# Nanobody substitutions against PTS transporter subunit EIIB

The target is PTS transporter subunit EIIB from Glaesserella parasuis: MAPKIITALGGAENIEYLDFCLTRLRVQLKSKDKIDRKGLKAFGAAEVVQIVENNVHVIFGTKSESYANAINAILKKYLECLN

The starting nanobody, numbered sequentially along its chain: QVQLVESGGGLAKPGGSLRLSCVATGTDYKIQAMGWYRQAPGKDRELVAEITSRGSTNYADSVKGRFTISRDDAKNAVYLQMSDLKSEDTAVYYCNIMTFESSGNYFRKLYYWGQGTRVTVSS

This is the structural model for those sequences.
Amino acid sequence: MAPKIITALGGAENIEYLDFCLTRLRVQLKSKDKIDRKGLKAFGAAEVVQIVENNVHVIFGTKSESYANAINAILKKYLECLN
Amino acid sequence: QVQLVESGGGLAKPGGSLRLSCVATGTDYKIQAMGWYRQAPGKDRELVAEITSRGSTNYADSVKGRFTISRDDAKNAVYLQMSDLKSEDTAVYYCNIMTFESSGNYFRKLYYWGQGTRVTVSS
Repeated sequence: MAPKIITALGGAENIEYLDFCLTRLRVQLKSKDKIDRKGLKAFGAAEVVQIVENNVHVIFGTKSESYANAINAILKKYLECLN
Repeated sequence: QVQLVESGGGLAKPGGSLRLSCVATGTDYKIQAMGWYRQAPGKDRELVAEITSRGSTNYADSVKGRFTISRDDAKNAVYLQMSDLKSEDTAVYYCNIMTFESSGNYFRKLYYWGQGTRVTVSS
């Protein structure tokens, strides 16, 4: 699931910041225009909320923490091997 | 506490060469990407060249074939060899580095910028 969510957020290179709070992922992107909102909803997001600029909240409910952990592990490996 | 010190700017004639250097201090973290940006008067800051920790490079079209970026990880340094300089290369050149921090369910890219070094190309 985490690789699909990363792709729907515009890929690892598009993600500047990610954590979670209660029922949502909190994400800062380089470009919000690369978001696949339909994909995120198909992957279980109840809603995709734009805050300001390129900040987005993705409402995954109780899965948000486990998704943040899995996504962070992939992003860490991506940057450690940045090509 | 992270500091980037640029050097090597100055005055050059068209067709001339300059070599910019930038040394990063105050970080123990691996630097994932290093690069050079420039800003001419009245224009937005633009990417000139960038290089990743694995040595992959990316250049602005306007400088391809004339500029070469390189890095020295032992010194935490990045260099820009500028050749065949043109008047449109006149700008303030800024060094940039990217690191990241990650802690469990938290991820953030961190960017640091130098104060800039001026390059003037005029006949």

None of these binders has been made or tested, so all structures and binding effects here are computed predictions.

## 1. What does N105G do in CDR3?

Computed binding goes up, and N105G enters the running best. The asparagine rests against target F20 and forms a backbone hydrogen bond with target N69. Glycine gives up F20 but keeps the bond, so the gain may come from a loop that bends more easily.

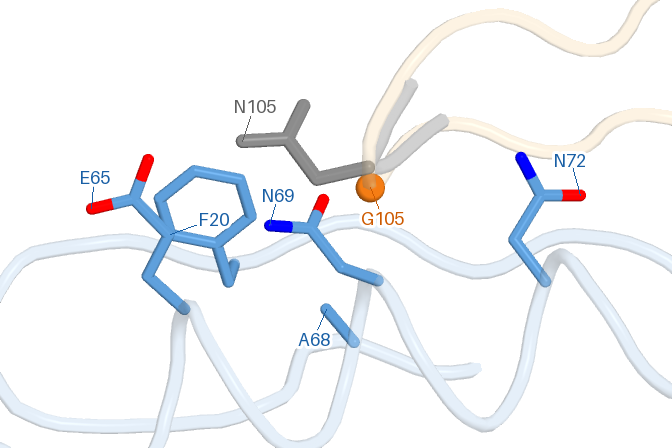
N105G near target F20, N69 and N72, with the old side chain gray, the new one orange and target residues blue. Throughout, dashed lines are the polar contacts of just the one model drawn; the text goes by what most predictions agree on, which may be fewer bonds.

## 2. How does F107Y fare in CDR3?

It scores below the running best and is dropped. Both rings lie against target I15, E16, L75 and L79 and keep a backbone hydrogen bond with L18. With contacts unchanged, one possible cause is the cost of placing a polar hydroxyl in largely hydrophobic surroundings.

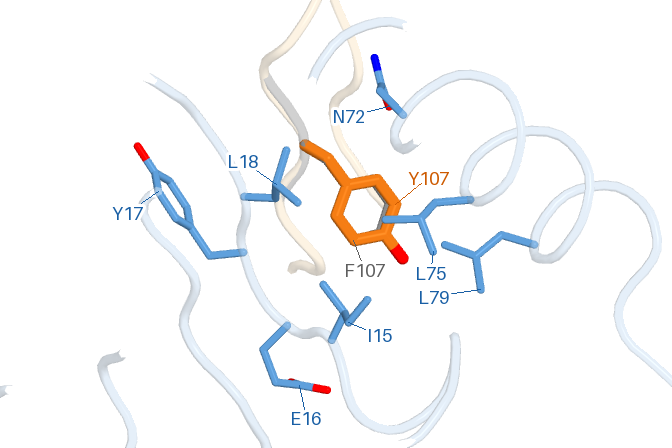
F107Y among target I15, E16, L18, L75 and L79.

## 3. What follows from G104L in CDR3?

The variant is far less likely to bind, by the model, and is discarded. Glycine's backbone hydrogen-bonds to target N72, whereas the leucine variant has no reliable placement on the target. A large, greasy side chain may suit this polar spot poorly.

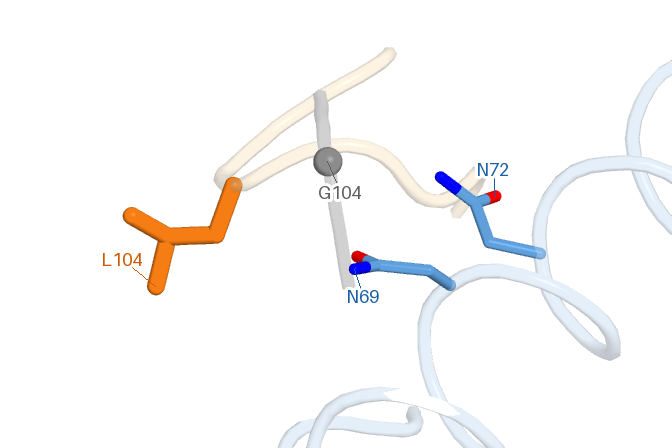
G104L laid onto the earlier pose, near target N69 and N72.

## 4. What happens with S56D + G105I, in CDR2 and CDR3?

The pair comes out far behind in the prediction, and neither is kept. Binder residue 56 trades contact with target N83 for a graze of L82, while I105 reaches target F20 but loses the backbone bond to N69.

Binder S102 and G104 lose their hydrogen bonds to target N72, and T52 loses N83. New contacts from binder Y106 to D19 and F107 to N72 apparently cannot compensate. The disturbed bonds suggest strain in CDR3, but neither substitution is isolated.

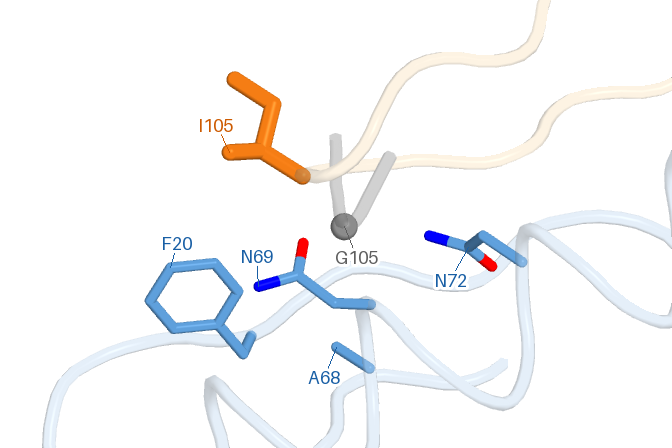
G105I near target F20, N69 and N72.

## 5. Does S53P in CDR2 change the prediction?

Computed binding stays about level, and serine remains. It only brushes target L82, as proline does N83. Binder F100 gains target E80, while T52 loses L82, R54 loses C81 and K109 loses L79, a reshuffling with little net effect.

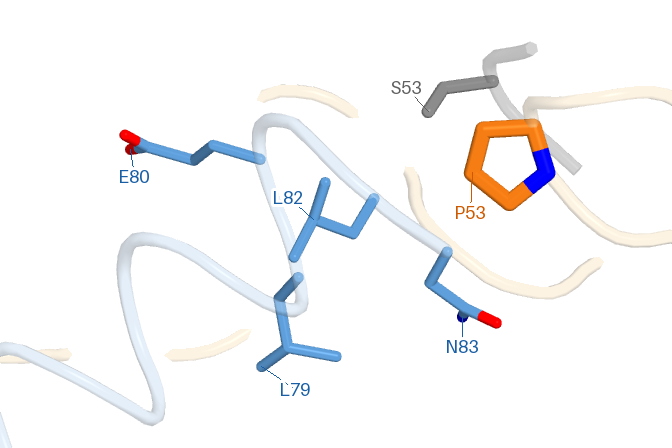
S53P near target L79, E80, L82 and N83.

## 6. What is the effect of F100E in CDR3?

Computed binding goes down sharply, so phenylalanine stays. Its ring lies against K76 and L79 on a target helix, and with glutamate the model finds no convincing complex. This patch probably needs nonpolar cover more than a charge partner for the lysine.

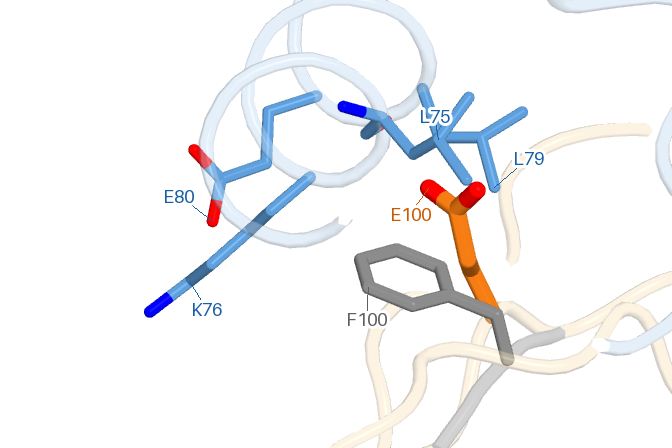
F100E laid onto the earlier pose, near target K76, L79 and E80.

## 7. Where does S56G in CDR2 leave the design?

It scores about even with the running best and is not adopted. Serine touches N83, the last residue of the target chain, and glycine only skims it. That edge contact seems to contribute little.

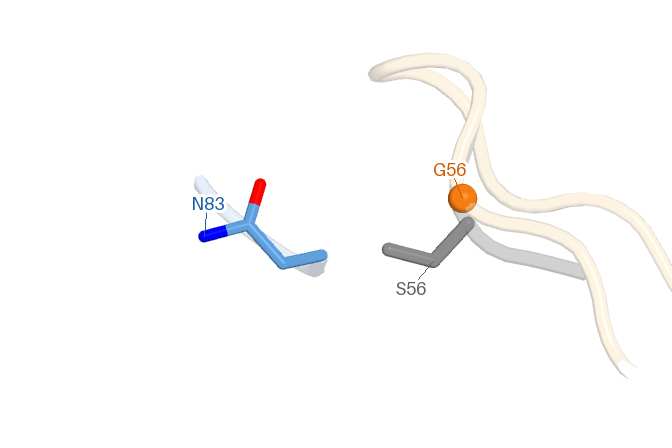
S56G beside target N83.

## 8. How does the model respond to S103V in CDR3?

The variant is far inferior by the score and is set aside. Serine hardly reaches target N72, yet with valine no dependable binding position emerges. So faint a contact does not explain the result, though branching near the backbone might distort the loop.

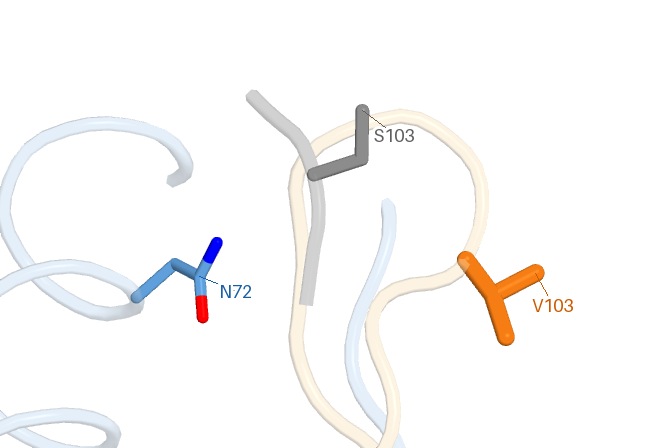
S103V laid onto the earlier pose, near target N72.

## 9. What comes of Q32A in CDR1?

Q32A comes out ahead in the prediction and joins N105G in the running best. Alanine keeps glutamine's contact with target L79. Binder K30 now meets target E80, and binder S53 gains hydrogen bonds to the backbone of L79 and E80. The smaller side chain plausibly lets CDR1 and CDR2 settle closer to the helix.

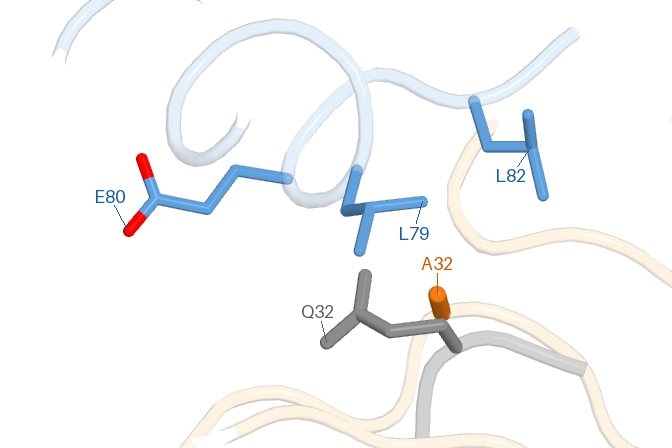
Q32A near target L79, E80 and L82.

## 10. How does T52I in CDR2 compare?

It scores far below the running best, which keeps threonine. T52 touches target L82 and N83 and hydrogen-bonds to the L82 backbone, while isoleucine retains only the nonpolar L82 contact. Binder K30 and S53 also lose their links to target E80, suggesting that the added bulk pushes neighboring residues away.

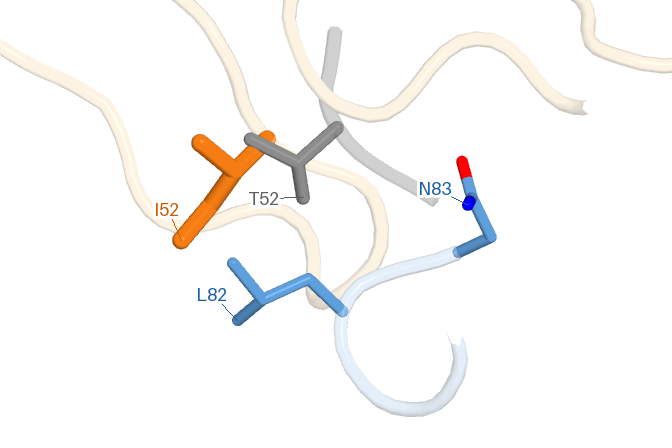
T52I beside target L82 and N83.

## 11. What do A33I + S53I do in CDR1 and CDR2?

The pair is superior by the score, and both pass into the running best. I33 sits against target L82, which alanine scarcely reached. I53 exchanges serine's hydrogen bonds to the backbone of target L79, E80 and L82 for close contact with E80, C81 and L82.

Binder R54 also gains target N83, and M98 gains L79. Fuller hydrophobic cover of the target's chain end may outweigh the lost bonds, though neither substitution can be credited alone.

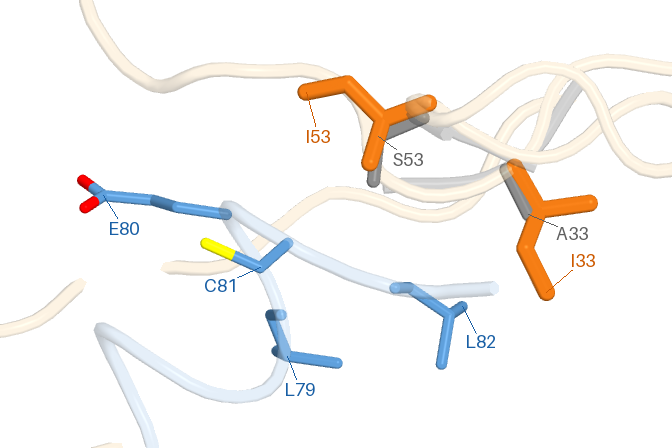
A33I + S53I near target L79, E80, C81 and L82.

## 12. What happens with Y111N in CDR3?

Computed binding hardly moves, and tyrosine is retained. It leans on target E16 and hydrogen-bonds to it, whereas asparagine makes no lasting contact. Binder K109 loses bonds to the backbone of target A12 and I15, while F107 gains contact with I15. The tyrosine's interactions therefore look dispensable.

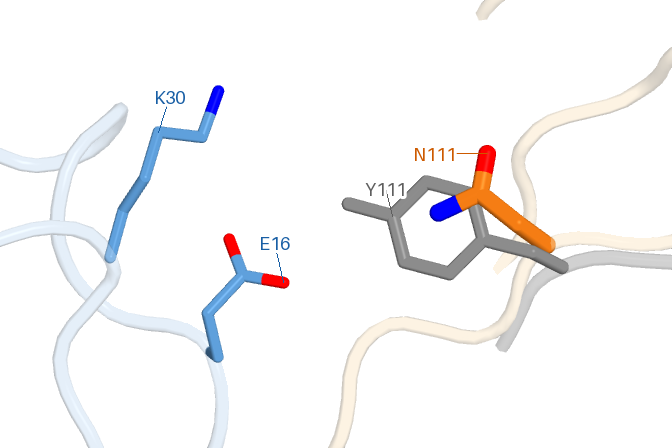
Y111N near target E16 and K30.

## 13. How does T52V fare in CDR2?

The variant is about as likely to bind, by the model, and is not carried forward. Valine loses the hydrogen bond to target L82 but still touches L82 and N83, and binder S102 gains target K76. Since valine is threonine's size, bulk seems a likelier cause of the T52I result than the missing hydroxyl, although the surrounding residues have changed since then.

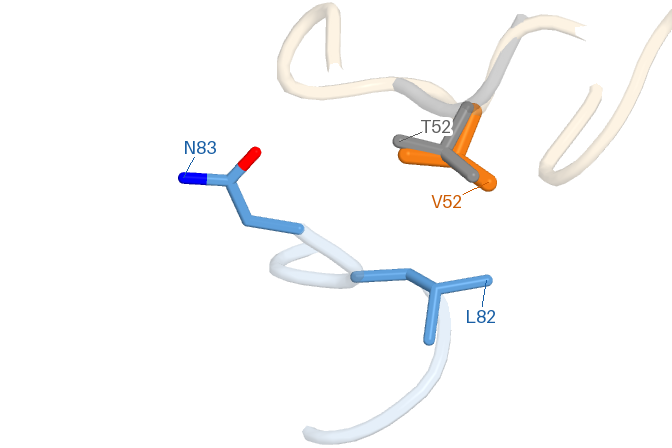
T52V beside target L82 and N83.

## 14. What does G104T do in CDR3?

The prediction is essentially a tie, so glycine stays. Threonine grazes target N69 and loses the backbone bond to N72, but binder S103 forms one in its place. The loop can apparently accommodate a small polar residue by shifting that bond along.

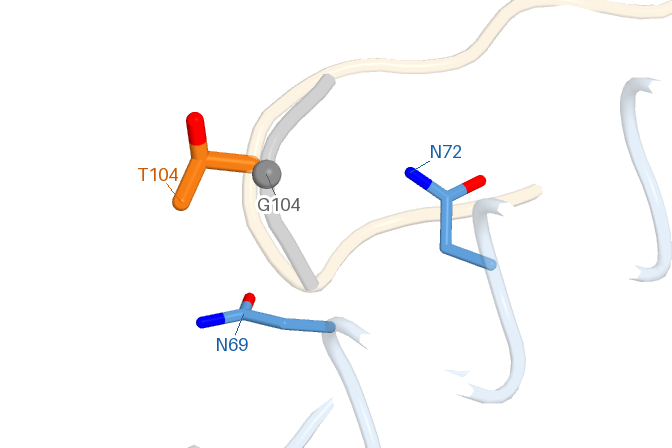
G104T near target N69 and N72.

## 15. What follows from G104A + K109V in CDR3?

Computed binding goes down steeply, and both are dropped. In the running best, binder K109 forms a salt bridge and a backbone bond with target E16, hydrogen-bonds to the backbone of A12, E13 and I15, and touches L79, despite the like charge of target K30 nearby.

The variant docks differently, with V109 against target P3 and I74, and A104 skimming G10 instead of bonding to N72. Because position 104 tolerates threonine, losing the lysine is the likelier cause, but it is not isolated.

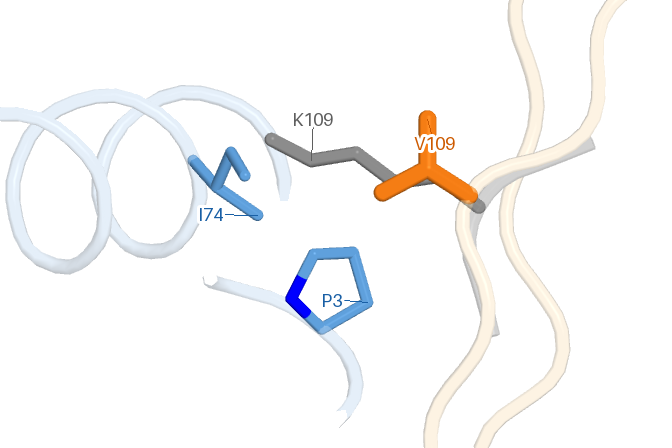
K109V near target P3 and I74, with the old binder laid onto the new pose.

## 16. What is the effect of F107R in CDR3?

It comes out far behind in the prediction and is not kept. Phenylalanine nestles against target L75 and L79 while its backbone bonds to L18; with arginine, the model cannot settle on a complex. As with tyrosine, polarity seems unwelcome among these leucines, and a full charge more so.

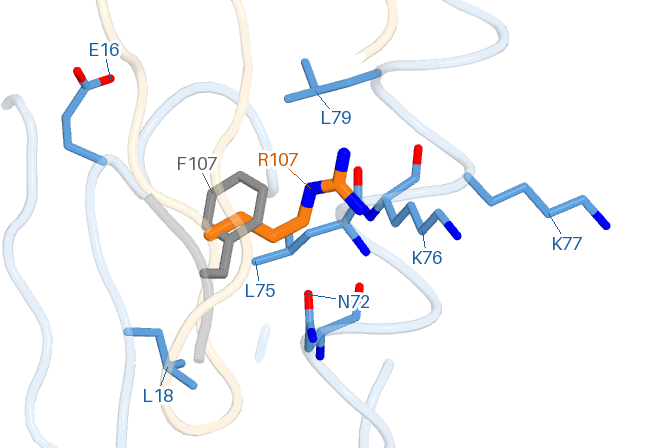
F107R laid onto the earlier pose, near target L18, L75 and L79.

## 17. Does R108K in CDR3 alter computed binding?

It scores roughly level with the running best, and arginine remains. Both long, positive side chains lie against Y17 on a target strand, so that contact does not appear to need arginine's guanidinium group.

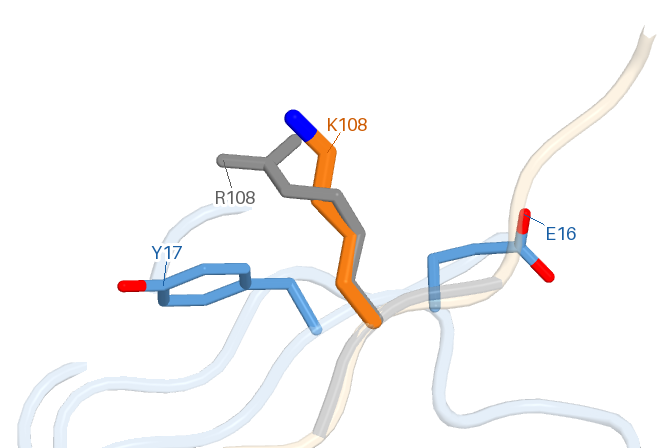
R108K beside target E16 and Y17.

## 18. How do G104N + R108H compare in CDR3?

Computed binding is about unchanged, and neither is adopted. N104 loses the backbone bond to target N72 and only brushes F20 and N69, while H108 preserves the Y17 contact. Both positions seem to have some latitude, although opposing effects could cancel.

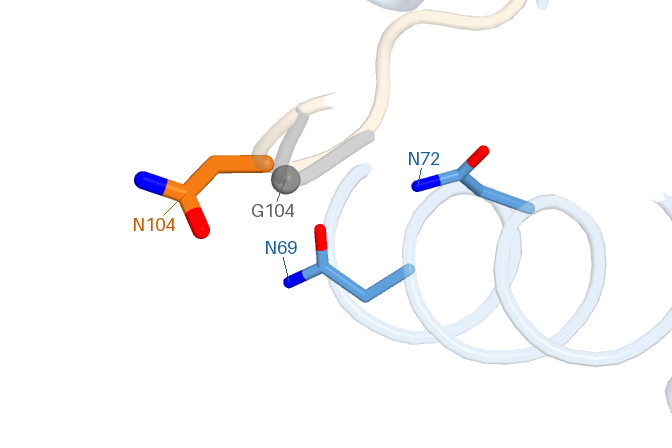
G104N near target N69 and N72.

## What does this target want from a binder?

The overall best is the design from step 11, carrying Q32A + A33I + S53I + N105G. It scores far above the start and has a confidently predicted interface.

Its sequence: QVQLVESGGGLAKPGGSLRLSCVATGTDYKIAIMGWYRQAPGKDRELVAEITIRGSTNYADSVKGRFTISRDDAKNAVYLQMSDLKSEDTAVYYCNIMTFESSGGYFRKLYYWGQGTRVTVSS

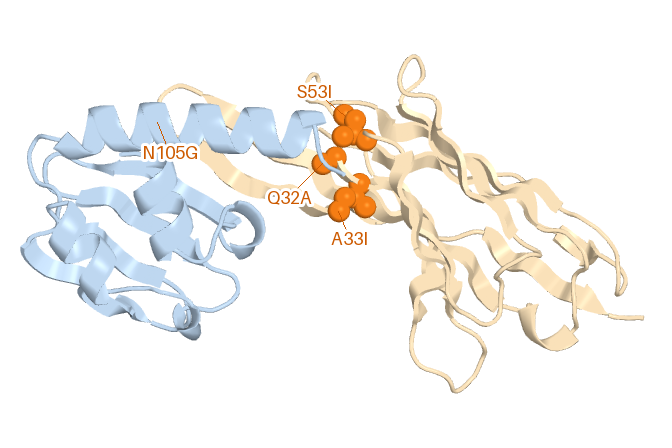
The final complex, with the target pale blue, the binder pale orange and side chains that differ from the start as orange spheres.

The predictions favor nonpolar cover for target L75, K76 and L79, supplied by binder F100 and F107. At the target's chain end, they favor a small residue at binder position 32, the isoleucine pair at 33 and 53, and a residue of threonine's or valine's size at 52.

For polar anchoring, the favored design keeps binder K109 at target E16 and the nearby backbone, and F107's backbone bond to L18. Binder residues 102 to 106 hydrogen-bond along target N69 and N72, with serine preferred at 103 and glycine at 105. Binder positions 56, 108 and 111 look more forgiving, and 104 accepts small polar residues.

The predictions argue against charge at binder positions 100 and 107, a ring hydroxyl at 107, isoleucine at 52, valine at 103 and leucine at 104. Isoleucine at 105 and removal of the lysine at 109 are also suspect, though each appears only alongside another substitution.